The target was a bacterial metalloprotease of the matrixin family, or possibly one domain of it. The site addressed by the 70-residue minibinder combined helices, strands and connecting loops.

Target sequence: MNFVSSNYGSNMDFYLRYNNFWGVSGVLAETRFYSNTGSNIQPYTSNWSFANIYINHDGYSLPSISNDMALGTTIHEMGHAFGLAHYNNNQYSIMCQTGYGRKVQRVQKTDNDAINQLY

Starting binder: LNSRFSTMTREELERLFREAVRNGDASVPRELFQYQLEAVNGSPEERRQADFVAKTFLRVLVAMGVIPKY

In silico complex, binder last:
Amino acid sequence: MNFVSSNYGSNMDFYLRYNNFWGVSGVLAETRFYSNTGSNIQPYTSNWSFANIYINHDGYSLPSISNDMALGTTIHEMGHAFGLAHYNNNQYSIMCQTGYGRKVQRVQKTDNDAINQLY
Amino acid sequence: LNSRFSTMTREELERLFREAVRNGDASVPRELFQYQLEAVNGSPEERRQADFVAKTFLRVLVAMGVIPKY
């Protein structure tokens, strides 16, 4: 479900990482949120200033991850940077995680509706 | 759609995106995501242009070594 961000102008930055960054395999990407002082924070309990999007090279390189799935995953992480939470109950939302069977690789009307509620 | 992206060529987009990545300018990828949202209810041509813009950005990220593929 959506969490509120009062700062729509948040920066987002992309970083290339590898399995060792997470200590496990199977993670495709992750967005982390930071205060204006650079502290890592939980976005659903605090306003945040910028987001870092970490892309797992090892995950994106798997044969089971098509180019279209990689595109969809990257867009999913950008959705987090815009303030969207996971929406694993709807496989037709870009905010559904791949592990929950996301069936779309582009933003959908439901994602636009979620953004409109925030802003 | 009232975005500069709606009329930009591949070459113009690549130049813009490379500059944004080089300078760490997150306002451009933010603008790109907003464009994707606005195009959701657009004409087939507007949706194709939005898809083209997103793919172009991700190709620039691949070319600059930020991500391994899109």

All structures and outcomes below were computed, and no affinity was measured.

## L32E/G65S

The L32E/G65S variant, modelled with the target, seemed a weaker binder than the starting design. Binder L32 had only grazed target M78, as loop residue G65 had target L16. The variant could not be placed reliably, leaving the loss unexplained.

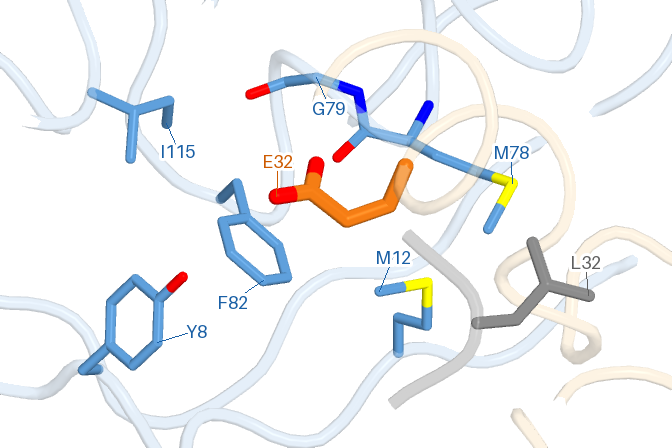
L32E overlaid on the earlier pose near target M78 and F82, with the old side chain gray, the new one orange and target residues blue. These views use one predicted model apiece and draw its polar contacts as dashes; the text goes by what most predictions agree on, which may be fewer bonds.

## L32G/I67Y

The L32G/I67Y variant was predicted to bind worse than the starting design, which remained the running best. Binder I67 had rested against target I55, but no dependable pose emerged. Glycine may have destabilized helix 2, or tyrosine may have fitted poorly.

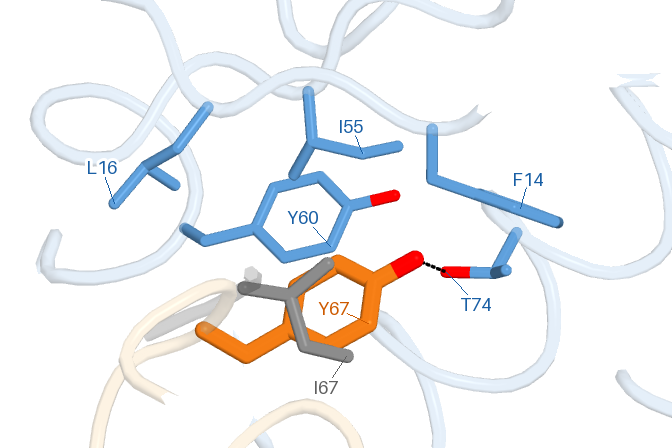
I67Y with target L16, I55 and Y60.

## K55E/L61Q

K55E/L61Q was a large predicted gain and became the running best. In binder helix 3, K55 had lain against target L71, close to the like-charged target R106; E55 formed a salt bridge with that arginine. Q61 largely gave up the leucine's contact with target F14. Binder A26 also gained a backbone hydrogen bond to target M12. Replacing repulsion with attraction was a plausible cause, although neither mutation was tested alone.

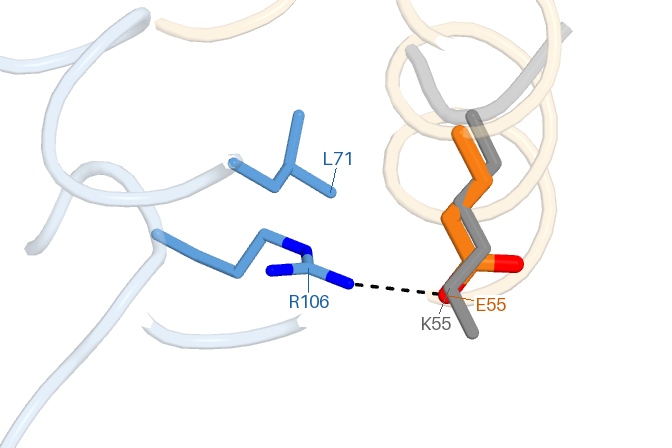
K55E with target L71 and R106.

## A26V/R30D

For A26V/R30D, predicted affinity fell sharply relative to the running best. In binder helix 2, V26 lacked the backbone hydrogen bond to target M12. R30 had hydrogen-bonded to target N11 and the Y8 backbone, whereas the shorter, acidic D30 bonded to target S10. Either change could have loosened the hold on this loop and strand.

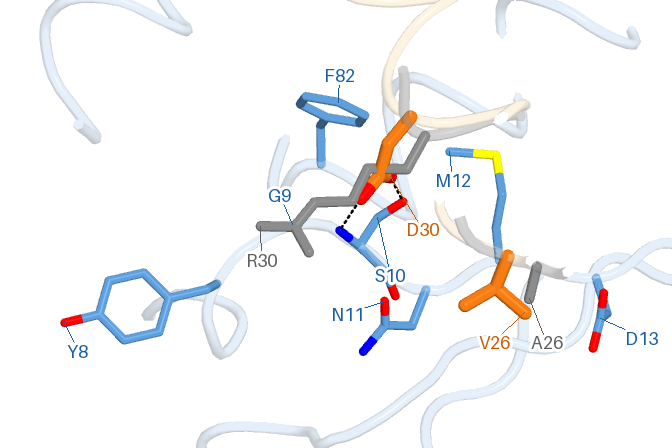
A26V and R30D with target Y8, S10, N11 and M12.

## V40Q

V40Q tended to worsen modelled binding greatly. Binder V40, in helix 2, had nestled against target V107, Q108 and K109. No reliable pose was obtained with glutamine, which was presumably too long or polar for this spot.

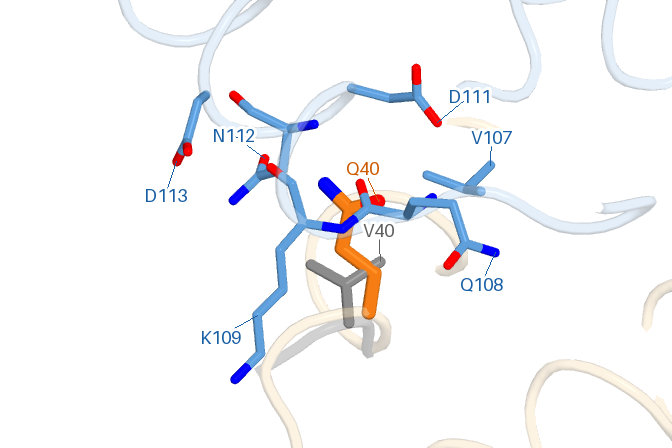
V40Q overlaid on the earlier pose near target V107, Q108 and K109.

## L13A

The L13A variant showed improved predicted binding and was carried forward. Neither side chain at this helix 1 position contacted the target consistently. Contacts shifted elsewhere, including a new backbone hydrogen bond between binder D51 and target R106, so the effect was probably indirect.

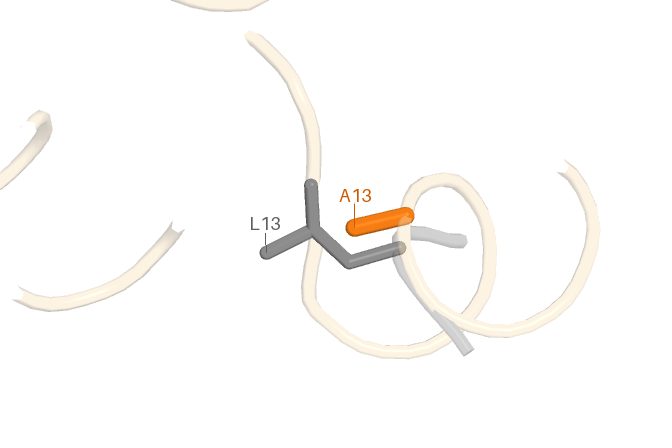
L13A, with no target residue near enough to be drawn.

## S27Y/P29L

The S27Y/P29L variant seemed a much weaker binder in the model. Binder S27 had brushed target N11, and P29 had sat against target M12 and F14. Larger side chains may have crowded this part of helix 2, but the pose was too uncertain to tell.

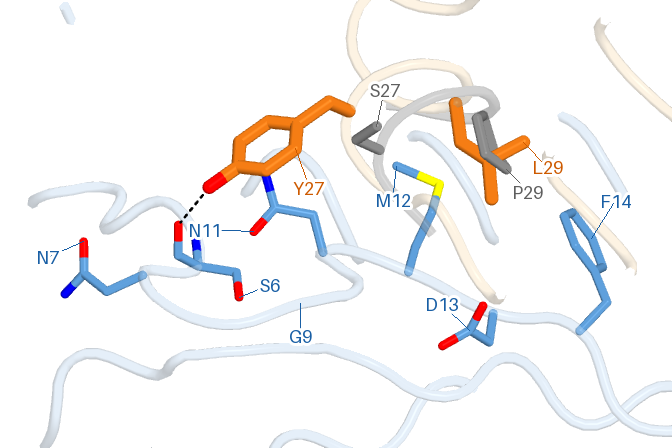
S27Y and P29L with target N11, M12 and F14.

## A26K/E55K

The A26K/E55K variant was expected to bind about as well as the running best, and was not kept. Binder K26 retained the backbone bond to target M12, reached target D13 and hydrogen-bonded to target Y15. K55 again placed a positive charge near target R106. The effects may have cancelled, or the E55 salt bridge mattered less than it had appeared to.

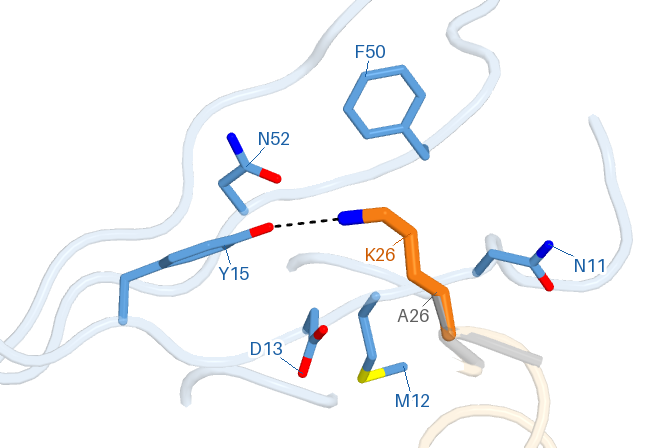
A26K with target M12, D13 and Y15.

## V40A

V40A was a large predicted loss for binding. Binder A40 still met target V107 and Q108 but no longer reached K109 or N112. Together with V40Q, this suggested a closely fitting site that alanine underfilled and glutamine matched poorly.

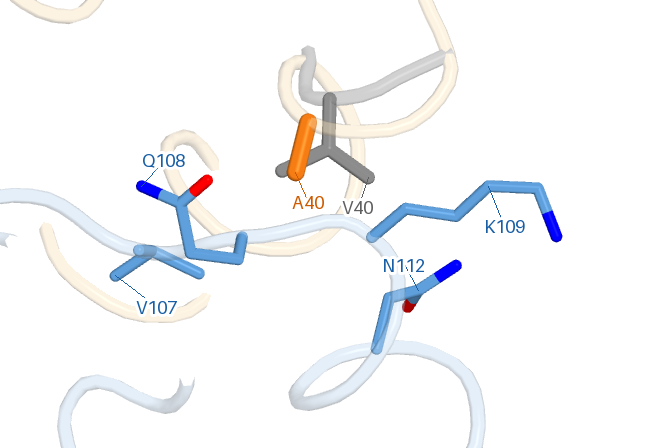
V40A with target V107, Q108, K109 and N112.

## D51E

For D51E, computed affinity fell. The glutamate in binder helix 3 still touched target R106 but lost the aspartate's salt bridge and backbone hydrogen bond. Because charge was conserved, the extra methylene probably misplaced the carboxylate.

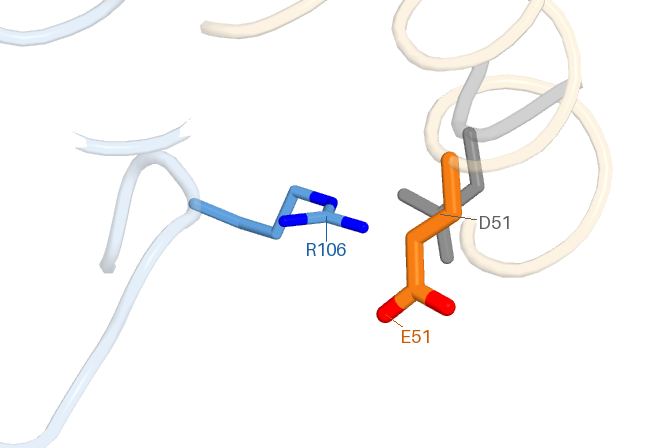
D51E with target R106.

## L58F/Y70Q

L58F/Y70Q tended to improve predicted binding and became the running best. Binder L58, in helix 3, had contacted target L71 and T74; F58 lay against A70 and L71. At the binder's C-terminus, Y70 had touched target L71, whereas Q70 met target N67. The ring may have covered this nonpolar helix face better, but the two contributions were not separated.

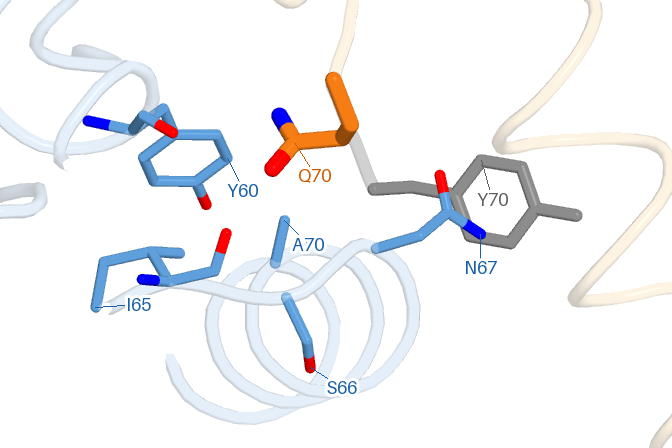
Y70Q near target N67 and A70, with the old binder overlaid on the new pose.

## F33L/F58L

The F33L/F58L variant showed greatly reduced predicted binding and had no trustworthy pose. Binder F33, in helix 2, had filled a hydrophobic patch of target I75, M78, G79, F82 and V107, while F58 had covered target A70 and L71. Removing both rings probably cost nonpolar burial.

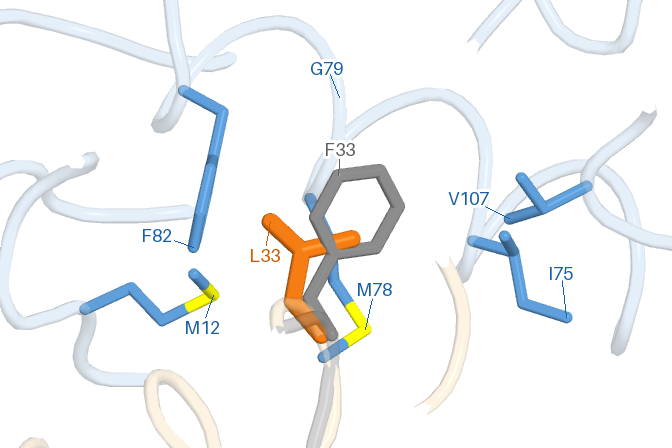
F33L overlaid on the earlier pose near target I75, M78, F82 and V107.

## R30K

The R30K variant, modelled in complex, seemed little different as a binder and was not adopted. Binder K30 stayed against target S10, N11 and F82 without the arginine's hydrogen bonds to Y8, G9 and N11. Those bonds thus appeared dispensable with another long, basic side chain in place.

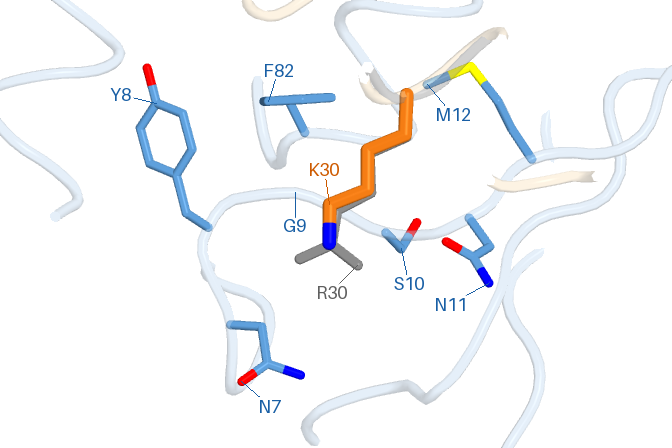
R30K with target Y8, G9, S10, N11 and F82.

## L37D

The L37D variant was predicted to bind the target less well. Binder L37, in helix 2, had fitted among target Y8, F82, N112 and I115. Aspartate hydrogen-bonded to Y8 and N112 but lost F82. The new bonds apparently did not repay the cost of placing a charge in largely hydrophobic surroundings.

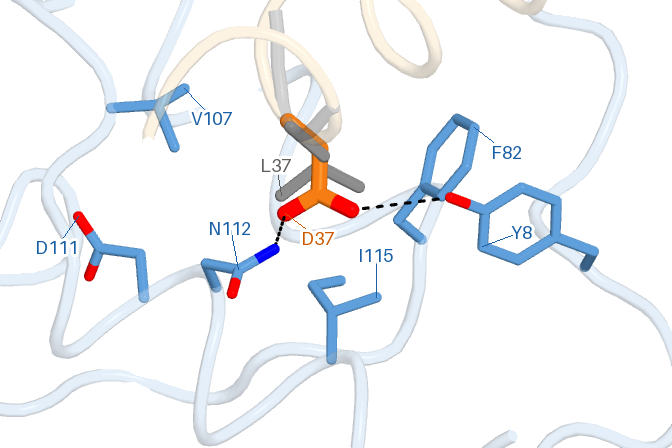
L37D with target Y8, F82, N112 and I115.

## F57L/Q70W

F57L/Q70W was a predicted loss for binding. In binder helix 3, L57 lost the phenylalanine's steady contact with target F14. Binder W70 only skimmed target S61 and N67, where Q70 had rested against N67. Either weakened contact could have contributed.

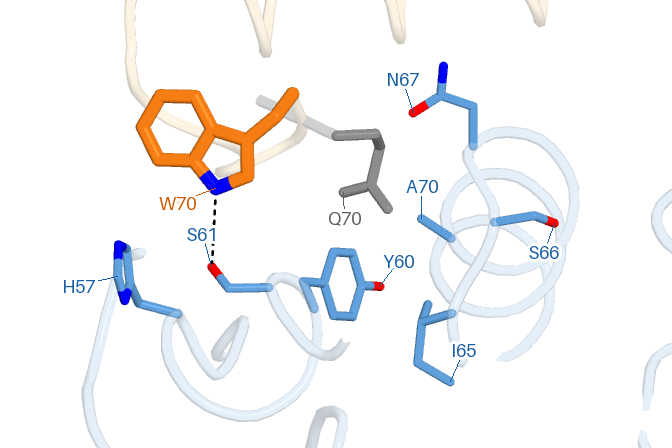
Q70W with target S61 and N67.

## Q70H

For Q70H, predicted affinity stayed about level, and Q70 was retained. Binder H70 kept the contact with target N67, reached I65 and S66, and hydrogen-bonded to the target backbone at Y60 and I65. These additions brought no evident benefit, perhaps because a chain end is mobile and exposed.

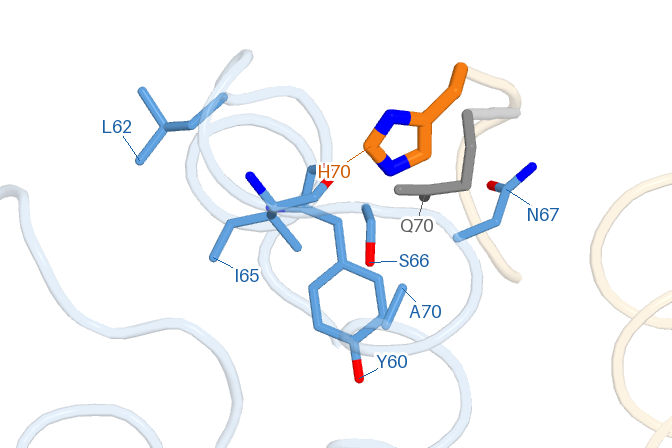
Q70H with target Y60, I65, S66 and N67.

## F33L/V40R

F33L/V40R tended to worsen computed binding severely. Binder L33 kept target M78 and F82 but lost I75, G79 and V107. Binder R40 hydrogen-bonded to the target V107 backbone but gave up Q108, K109 and N112. The salt bridge from binder D51 to target R106 also disappeared. Since other replacements of V40 had been costly alone, the share of F33L was unclear.

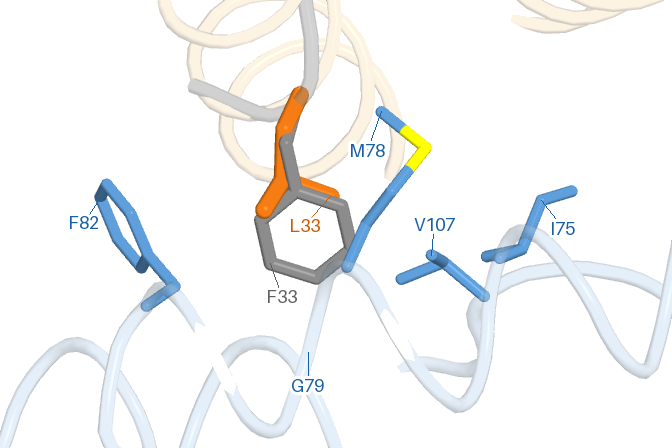
F33L with target I75, M78, G79, F82 and V107.

## A26D/G65N

The A26D/G65N variant showed reduced predicted binding. Binder D26 kept the backbone bond to target M12 and added a hydrogen bond to N11, but sat near the like-charged target D13. Binder N65, like glycine, scarcely reached target L16. Charge repulsion or loss of the loop glycine could have been responsible.

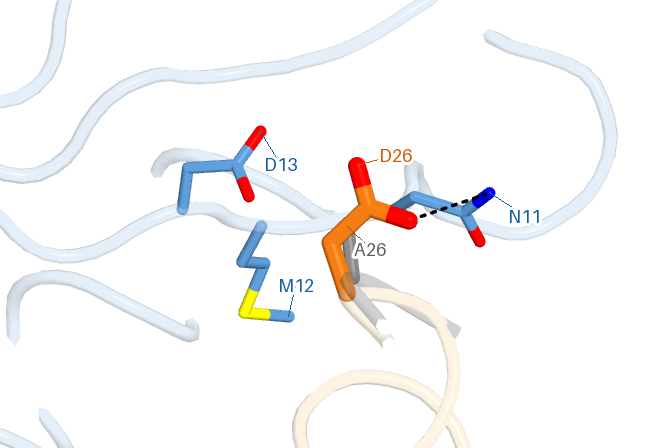
A26D with target N11, M12 and D13.

## F58L/G65W

The F58L/G65W variant, as modelled, seemed a far weaker binder. Binder L58 still contacted target A70 and L71, and W65 gained contacts with target L16, I55 and H57, so the local contacts did not explain the loss. The smaller side chain at 58 or strain in the former glycine loop may have contributed.

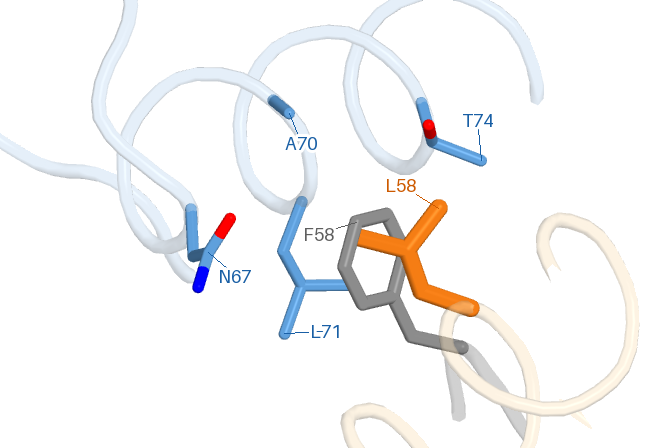
F58L with target A70 and L71.

## Final design and target preferences

The best design carried L13A/K55E/L58F/L61Q/Y70Q. It had a confidently modelled interface and was predicted to bind far better than the starting design.

Final binder: LNSRFSTMTREEAERLFREAVRNGDASVPRELFQYQLEAVNGSPEERRQADFVAETFFRVQVAMGVIPKQ

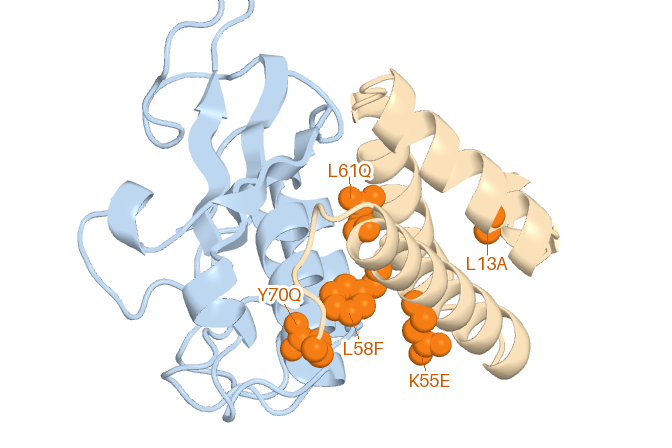
The final complex, with the target pale blue, the binder pale orange and side chains that differ from the start as orange spheres.

The predictions favored a nonpolar face on binder helix 2. Single mutations supported valine at 40, against target V107–K109 and N112, and leucine over aspartate at 37, against target F82 and I115. Phenylalanines at binder 33, 57 and 58, covering target M78/F82, F14 and A70/L71 respectively, also appeared favorable, although these were changed only in pairs.

Near target R106, the predictions favored aspartate over glutamate at binder 51 and, less certainly, glutamate at 55. Binder 30 accepted arginine or lysine, and 70 accepted glutamine or histidine. Alanine was preferred to leucine at binder 13, away from the interface.

The clearest changes to avoid were shrinking or lengthening binder V40, making 37 acidic and lengthening D51. Paired mutations also cautioned against acids at binder 26 or 30, bulk at 27 and 29, and replacing L32 or G65. Added hydrogen bonds or contacts did not in themselves improve predicted binding.